The target is a bacterial maltose/galactoside acetyltransferase domain-containing protein.

Target sequence: MLRTLLLYLIYWKEKFRLYKQVSFNGFTVVYAFRKSRICWGRNIVINSHSLSNLAGMHQRTILVARDGGKIRLGDNVSVSGTTIYALESVEIGDNTQIGVNTIIMDNDFHPLNITARRMNDRNAIRRKPVRIGNDCFIGMNVIICKGTVLGDRCIVGAGSVVCGVYPDDSVIIGNPAIRKR

Starting minibinder sequence: DDDLDFDDDDEELVERVIDKELTAEQQTALESALENGDDVDDILDSFGDTPDIRKLKKIVRKVGKIARKFR

Backbone model:
Amino acid sequence: MLRTLLLYLIYWKEKFRLYKQVSFNGFTVVYAFRKSRICWGRNIVINSHSLSNLAGMHQRTILVARDGGKIRLGDNVSVSGTTIYALESVEIGDNTQIGVNTIIMDNDFHPLNITARRMNDRNAIRRKPVRIGNDCFIGMNVIICKGTVLGDRCIVGAGSVVCGVYPDDSVIIGNPAIRKR
Amino acid sequence: DDDLDFDDDDEELVERVIDKELTAEQQTALESALENGDDVDDILDSFGDTPDIRKLKKIVRKVGKIARKFR
Repeated sequence: MLRTLLLYLIYWKEKFRLYKQVSFNGFTVVYAFRKSRICWGRNIVINSHSLSNLAGMHQRTILVARDGGKIRLGDNVSVSGTTIYALESVEIGDNTQIGVNTIIMDNDFHPLNITARRMNDRNAIRRKPVRIGNDCFIGMNVIICKGTVLGDRCIVGAGSVVCGVYPDDSVIIGNPAIRKR
Repeated sequence: DDDLDFDDDDEELVERVIDKELTAEQQTALESALENGDDVDDILDSFGDTPDIRKLKKIVRKVGKIARKFR
């Protein structure tokens, strides 16, 4: 388990290293476990302080890569109070904006099999890459499930639970989310 | 020197020292100071002086200077 003090130290290390590429507005959890990595484009905005985005942000942004997983944020990406937890791969394309309190995971966090879950068998955690294309708008309070692929210029309505593969220019709404156009 | 020399081995050291050598009060004081960009030196001066503690102090002082810069 990661200690809060360590997360503060890592945050300031990353903020200093990335100050020309990334604007961190408030303490952000940024952690890549051994063999994992987080890759950053340029002109990125990360909102974590509750008033850094006035759309009703409830939590700081959390970016965690584990089990060799990777997170890649393209150029001009913005996120606010967003959780990205990657065990395989989460890619966010250039110019994509992610609304407040959205959660993106390329995995189930725990095994679905009862015995594996009781044993804390991390190898049994199902995982499938998530890719969100360029110029997308992801609304607030969205959940992006493992294996989701959004093409370029997609719009995801607020409150949606998105699982699946959607072509460029899709409008995706609901729980379960369906393509409206 | 503006570079932070803080790698995976330093992370393991920091985690160990936090778990084994710092009180909850000491941890909370540092967290608050780092969050606010406050000076950490007085807090750190109250810590012990084992080799591991000295390494932690060095890392935290560098981070504290950075935090004050962005305050």

All structures and binding outcomes described here were computed rather than measured.

## Variant 1: L34D

The binder's L34, in helix 2, hydrogen-bonded through its backbone to the target's W12. L34D gave a far poorer predicted binder than the parent sequence, and the complex could not be modelled reliably. Aspartate keeps the same backbone atoms, so the leucine side chain may have mattered for holding the helix in place.

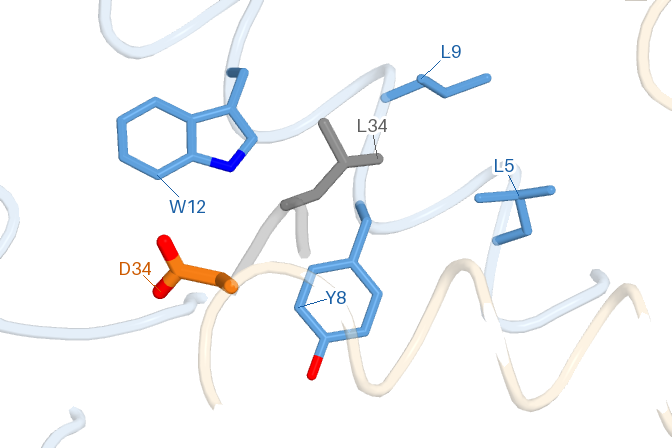
L34D laid onto the parent's pose, with the old side chain in gray, the new one in orange and target residues L5, Y8, L9 and W12 in blue. Each close-up shows one of several predicted models, with close polar atoms joined by dashes; the text counts only contacts that most of the models share.

## Variant 2: D19E

D19, in the binder's helix 1, formed a salt bridge with the target's R3. With D19E, the design was neither a better nor a poorer predicted binder. Glutamate kept the bridge and also lay against R3, but its extra reach apparently added little. The change was not kept.

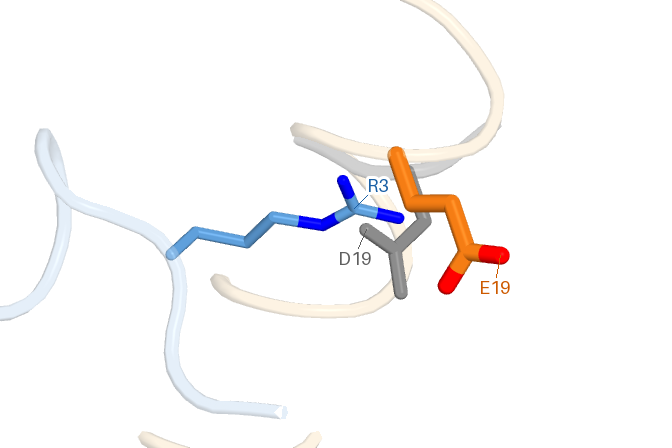
D19E beside the target's R3.

## Variant 3: F6W/L22F

Both changes fell in binder loops. F6 rested on the target's L9, I10 and K13, with a backbone hydrogen bond to K13, while L22 only grazed the target's L5. F6W/L22F was a poorer predicted binder. Both larger rings packed against these same partners, but the hydrogen bond disappeared, as did the salt bridge from binder E11 to K13. Either ring could have disturbed the fit.

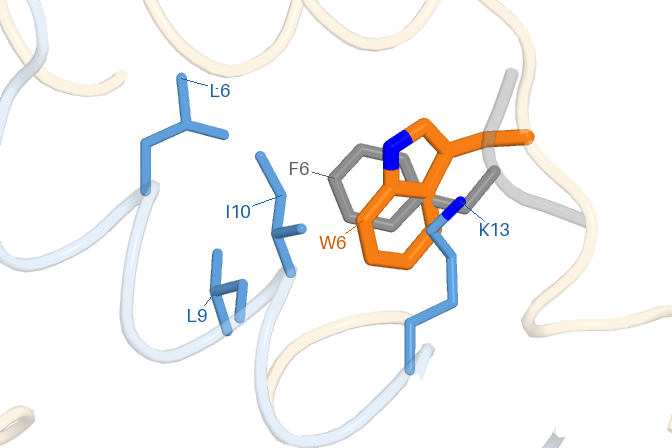
F6W with the target's L6, L9, I10 and K13.

## Variant 4: D2M/L34W

The binder's D2, in its opening loop, lay against target F16, and its L34 made the backbone bond to target W12. D2M/L34W produced a far poorer predicted binder with no dependable placement on the target. Tryptophan may have been too bulky for position 34, though the methionine could also have contributed.

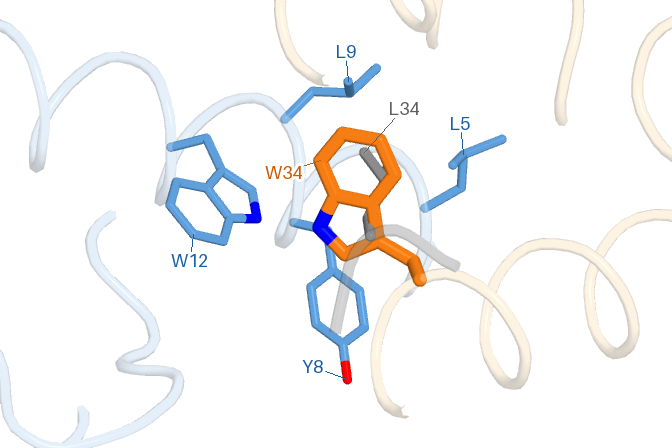
L34W near the target's L5, Y8, L9 and W12.

## Variant 5: F6Y/L34I

This variant added a hydroxyl to binder F6, which covered target L9, I10 and K13, and replaced binder L34, beside target W12, with its isomer. F6Y/L34I was a far poorer predicted binder, and its bound arrangement was uncertain. Every replacement of L34 had now fared similarly, hinting that leucine's particular shape mattered, although only L34D was tested alone.

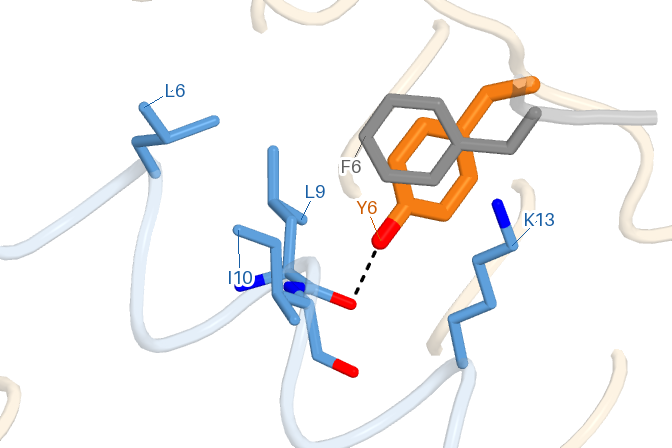
F6Y with the target's L6, L9, I10 and K13.

## Variant 6: E11L/E15I

In the binder's helix 1, E11 touched target I10, formed a salt bridge with K13 and hydrogen-bonded to Y31, while E15 lay against target R3. E11L/E15I came out about level with the parent sequence as a predicted binder and was not retained. Leucine kept only the I10 contact, and isoleucine touched both R3 and L6 of the target. Nonpolar packing may have offset the lost polar bonds, or those bonds may have been worth little.

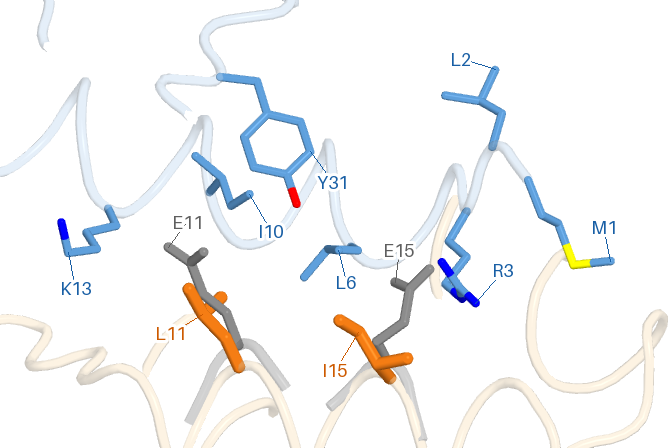
E11L/E15I among target residues including R3, L6, I10, K13 and Y31.

## Variant 7: D19A/I66V

Two binder side chains were shortened: D19, which paired with target R3, and I66 in helix 4, which touched target F16. D19A/I66V was a better predicted binder and became the parent sequence. Alanine scarcely reached R3, so that salt bridge was dispensable here, and valine still met F16. Binder L4 now reached target F16, and binder E15 reached target L6, but both contacts had appeared before without a gain. Neither change could be credited alone.

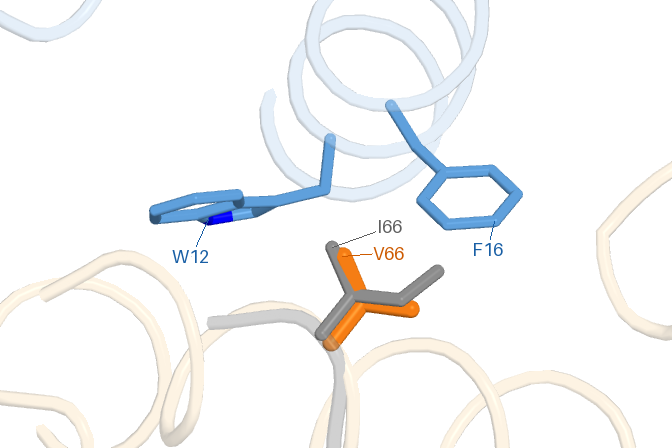
I66V beside the target's W12 and F16.

## Variant 8: E11F/E12M

The binder's E11 contacted target I10, K13 and Y31, and its neighbor E12 formed a salt bridge with target R34. E11F/E12M made the design a far poorer predicted binder. Phenylalanine lay on target L6 and I10, while methionine found no lasting partner. Binder F6 lost target I10, and binder D9 lost its own bridge to R34. The ring may have crowded F6, and removing two acids may have weakened attraction to this basic target.

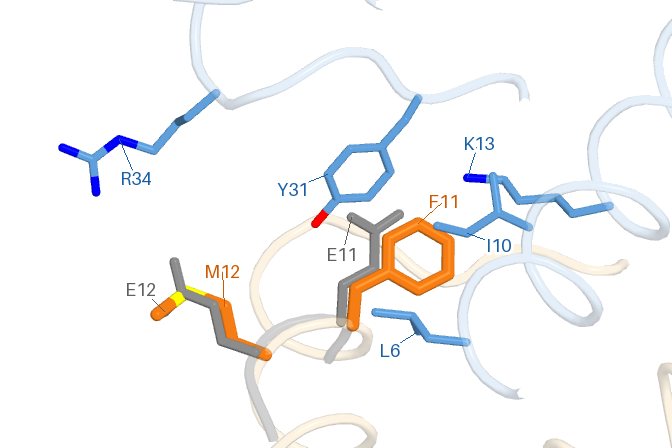
E11F/E12M with the target's L6, I10, K13, Y31 and R34.

## Variant 9: A67V

A67, in the binder's helix 4, sat against the target's W12. A67V yielded a better predicted binder and was carried forward. Valine touched the same tryptophan, and its two extra methyl groups probably covered the broad ring more fully. As a lone change, it could take the credit.

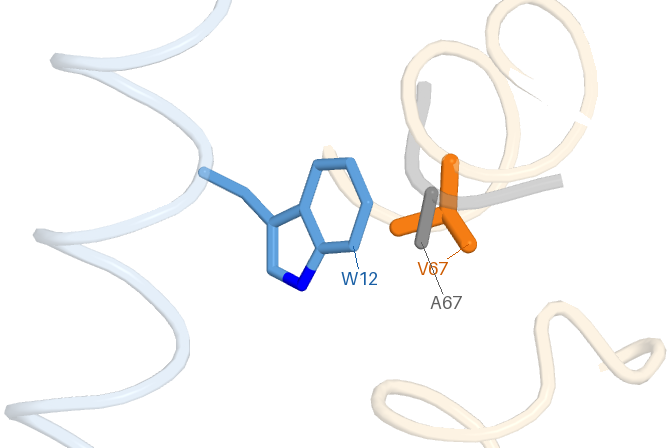
A67V against the target's W12.

## Variant 10: I18L

The binder's I18, in helix 1, nestled among target R3, L5 and L6. As a predicted binder, I18L was on a par with the parent sequence, which stayed in place. Leucine kept the same partners, suggesting that either isomer suited the site. Binder E31 and E35 lost contact with target Y8 at no evident cost.

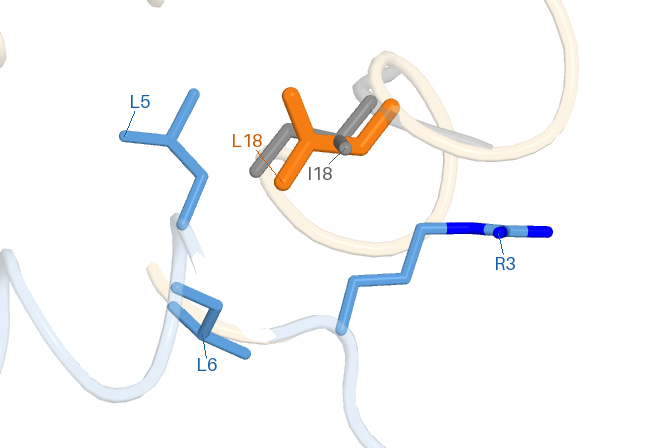
I18L with the target's R3, L5 and L6.

## Variant 11: E11Y/E15R

In the parent sequence, E11 touched target I10 and paired with K13, while E15 contacted target L2, R3 and L6 and hydrogen-bonded to the R3 backbone. E11Y/E15R was a far poorer predicted binder. Tyrosine met target L6 and I10 and hydrogen-bonded to K13, but arginine only brushed target M1. Binder F6 lost its L9 and I10 contacts and its backbone bond. A ring at position 11 may again have displaced F6, and R3 probably repelled the new positive charge.

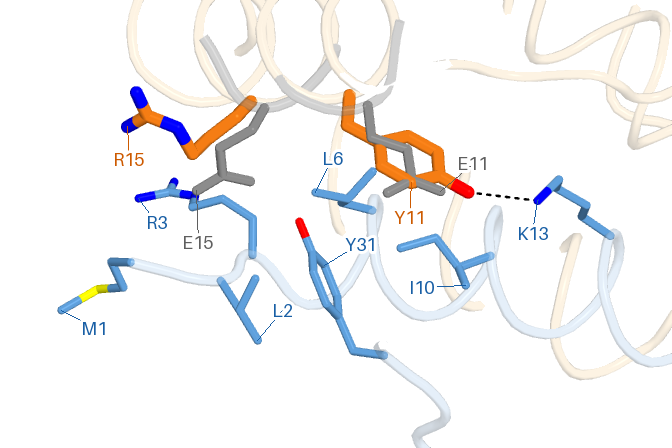
E11Y/E15R among target residues including M1, R3, L6, I10 and K13.

## Variant 12: E31D

From helix 2, the binder's E31 lay along target T4, L5 and Y8 and hydrogen-bonded to the L5 backbone. Shortening it with E31D left a far poorer predicted binder, for which no convincing complex emerged. The charge was unchanged, so aspartate probably lacked the reach to accept that bond at the start of the target's helix.

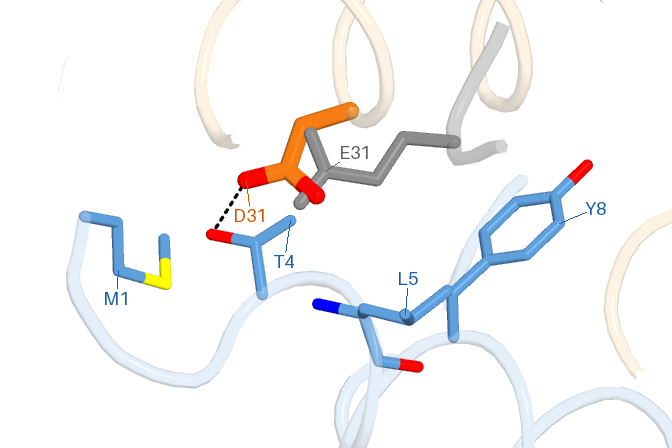
E31D near the target's M1, T4, L5 and Y8.

## Variant 13: L4M/F70Y

The binder's loop residue L4 touched target K13 and F16, and F70, in helix 4, sat among target W12, K15, F16 and Y19. The result of L4M/F70Y was a poorer predicted binder. Methionine preserved leucine's contacts, whereas tyrosine retained only F16. This pointed to a poor fit for the hydroxyl in a largely aromatic site, although F70Y was not tested alone.

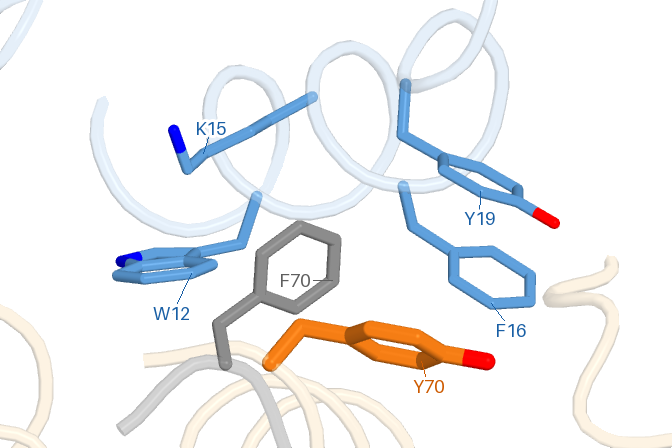
F70Y with the target's W12, K15, F16 and Y19.

## Variant 14: L30W/V67W

The binder's L30, in helix 2, rested on target L5, and its V67 on target W12. L30W/V67W was a far poorer predicted binder, and its position on the target could not be settled. One or both tryptophans probably overfilled the available space, even though a smaller enlargement at position 67 had helped.

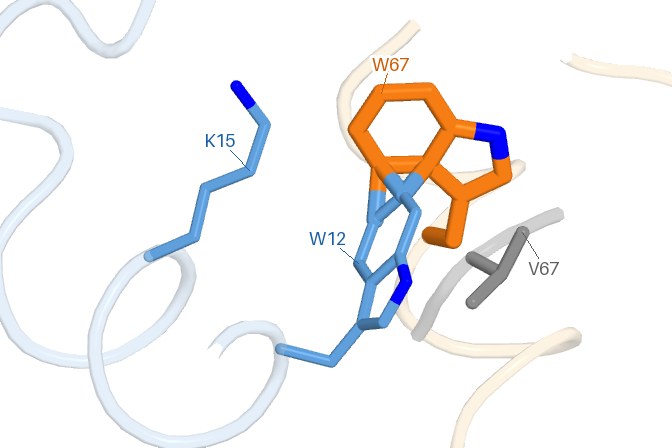
V67W near the target's W12 and K15.

## Variant 15: D8E/Q27S

Binder D8, in helix 1, touched target R34, and binder Q27, in helix 2, skimmed target R3. D8E/Q27S proved an essentially equivalent predicted binder and was set aside. Glutamate formed a salt bridge with R34, while serine just grazed target L5. With other acids already near R34, another bridge may have offered little.

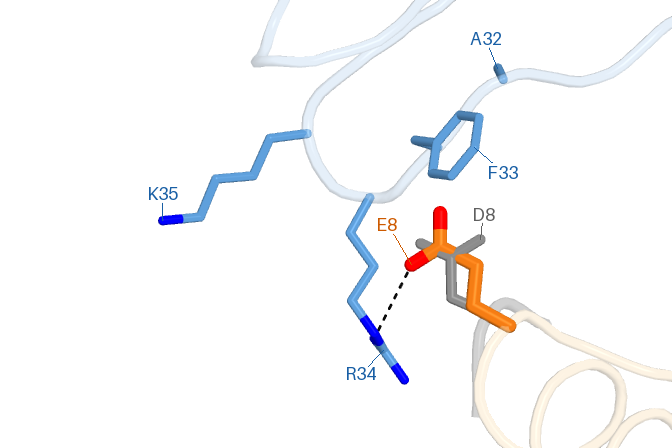
D8E beside the target's A32, F33, R34 and K35.

## Variant 16: E11N/Q27H

These changes replaced binder E11, the partner of target I10 and K13, and binder Q27, at the fringe of target R3. E11N/Q27H gave a far poorer predicted binder. Asparagine touched only target L6, histidine settled against target R3 and L5, and binder I18 lost L6. Since leucine had been tolerated at position 11 without a salt bridge, losing I10 or placing a short polar group against L6 seemed likelier causes, unless histidine was responsible.

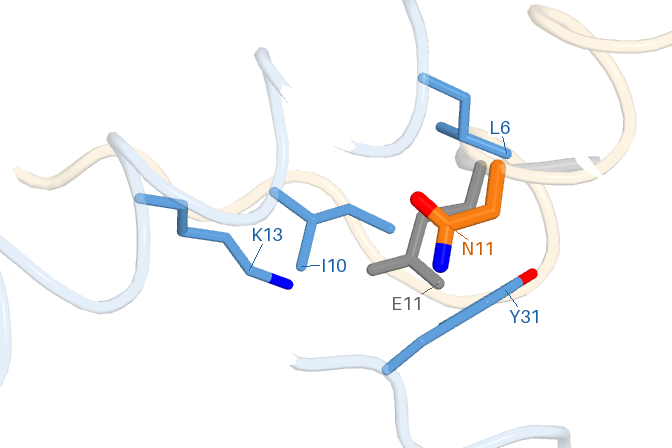
E11N with the target's L6, I10, K13 and Y31.

## Variant 17: F6W/F47I

Binder F6 covered target L9, I10 and K13 and made its backbone bond to K13, while the binder's loop residue F47 had no persistent target contact. F6W/F47I was a better predicted binder and replaced the parent sequence. Tryptophan gave up I10 but kept L9, K13 and the hydrogen bond that variant 3 had lost. I47 stayed off the target. Binder I59 gained target L9, while binder D8 and V14 lost target R34 and L6, respectively. F6W had now appeared in both a loss and a gain, so its value may depend on context, or F47I may have helped indirectly.

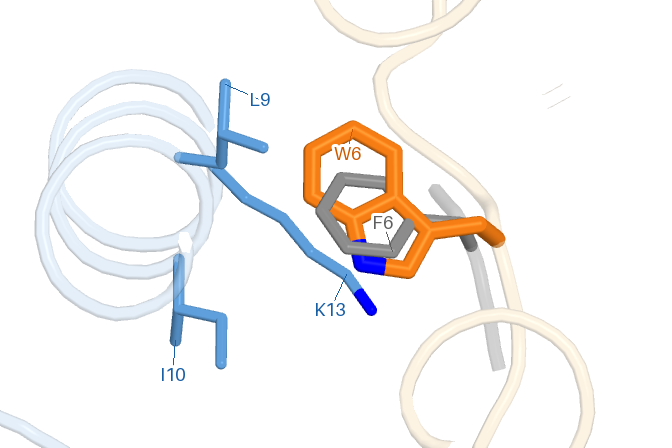
F6W with the target's L9, I10 and K13.

## Variant 18: Q27I/T28E

In the binder's helix 2, Q27 lightly brushed target R3, and T28 had no regular partner on the target. Q27I/T28E turned out to be a poorer predicted binder. Isoleucine hardly reached target L5, and glutamate made no lasting contact. Binder I59 lost target L9, but the local contacts offered no clear explanation.

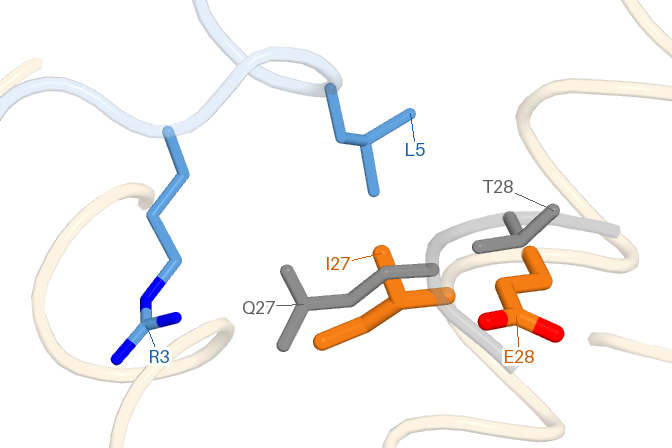
Q27I/T28E near the target's R3 and L5.

## What the predictions favor

The best design came from variant 17 and carried F6W/D19A/F47I/I66V/A67V. It was a far better predicted binder than the starting sequence, with a confidently modelled interface.

Final sequence: DDDLDWDDDDEELVERVIAKELTAEQQTALESALENGDDVDDILDSIGDTPDIRKLKKIVRKVGKVVRKFR

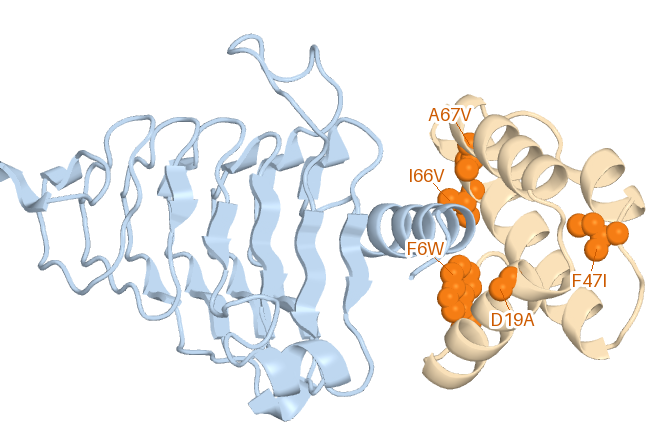
The whole final complex, with the target in pale blue, the binder in pale orange and side chains that differ from the start as orange spheres.

The predictions favor close nonpolar coverage of the target's N-terminal helix. Binder I18 and L30 met target L5, while binder W6, I59, V60 and V63 surrounded target L9. Binder V63, V67 and F70 covered target W12, and binder L4, V66 and F70 covered target F16. The preferred side chains were valine at 67, phenylalanine at 70, either isoleucine or leucine at 18, and an aromatic at 6 with its backbone bonded to target K13.

Among polar contacts, the clearest requirement was glutamate at binder position 31, long enough to reach the target's L5 backbone. Binder E11, E15 and the D9/E12 pair faced target K13, R3 and R34, respectively. Individual salt bridges appeared less important: the one from binder position 19 could go, an added one from position 8 brought no gain, and positions 11 and 15 tolerated aliphatic residues together.

The predictions argue against shortening binder E31 or replacing binder L34. On the weaker evidence of paired changes, they also disfavor aromatics or asparagine at binder position 11, arginine at 15, tyrosine at 70, and tryptophans at 30 and 67.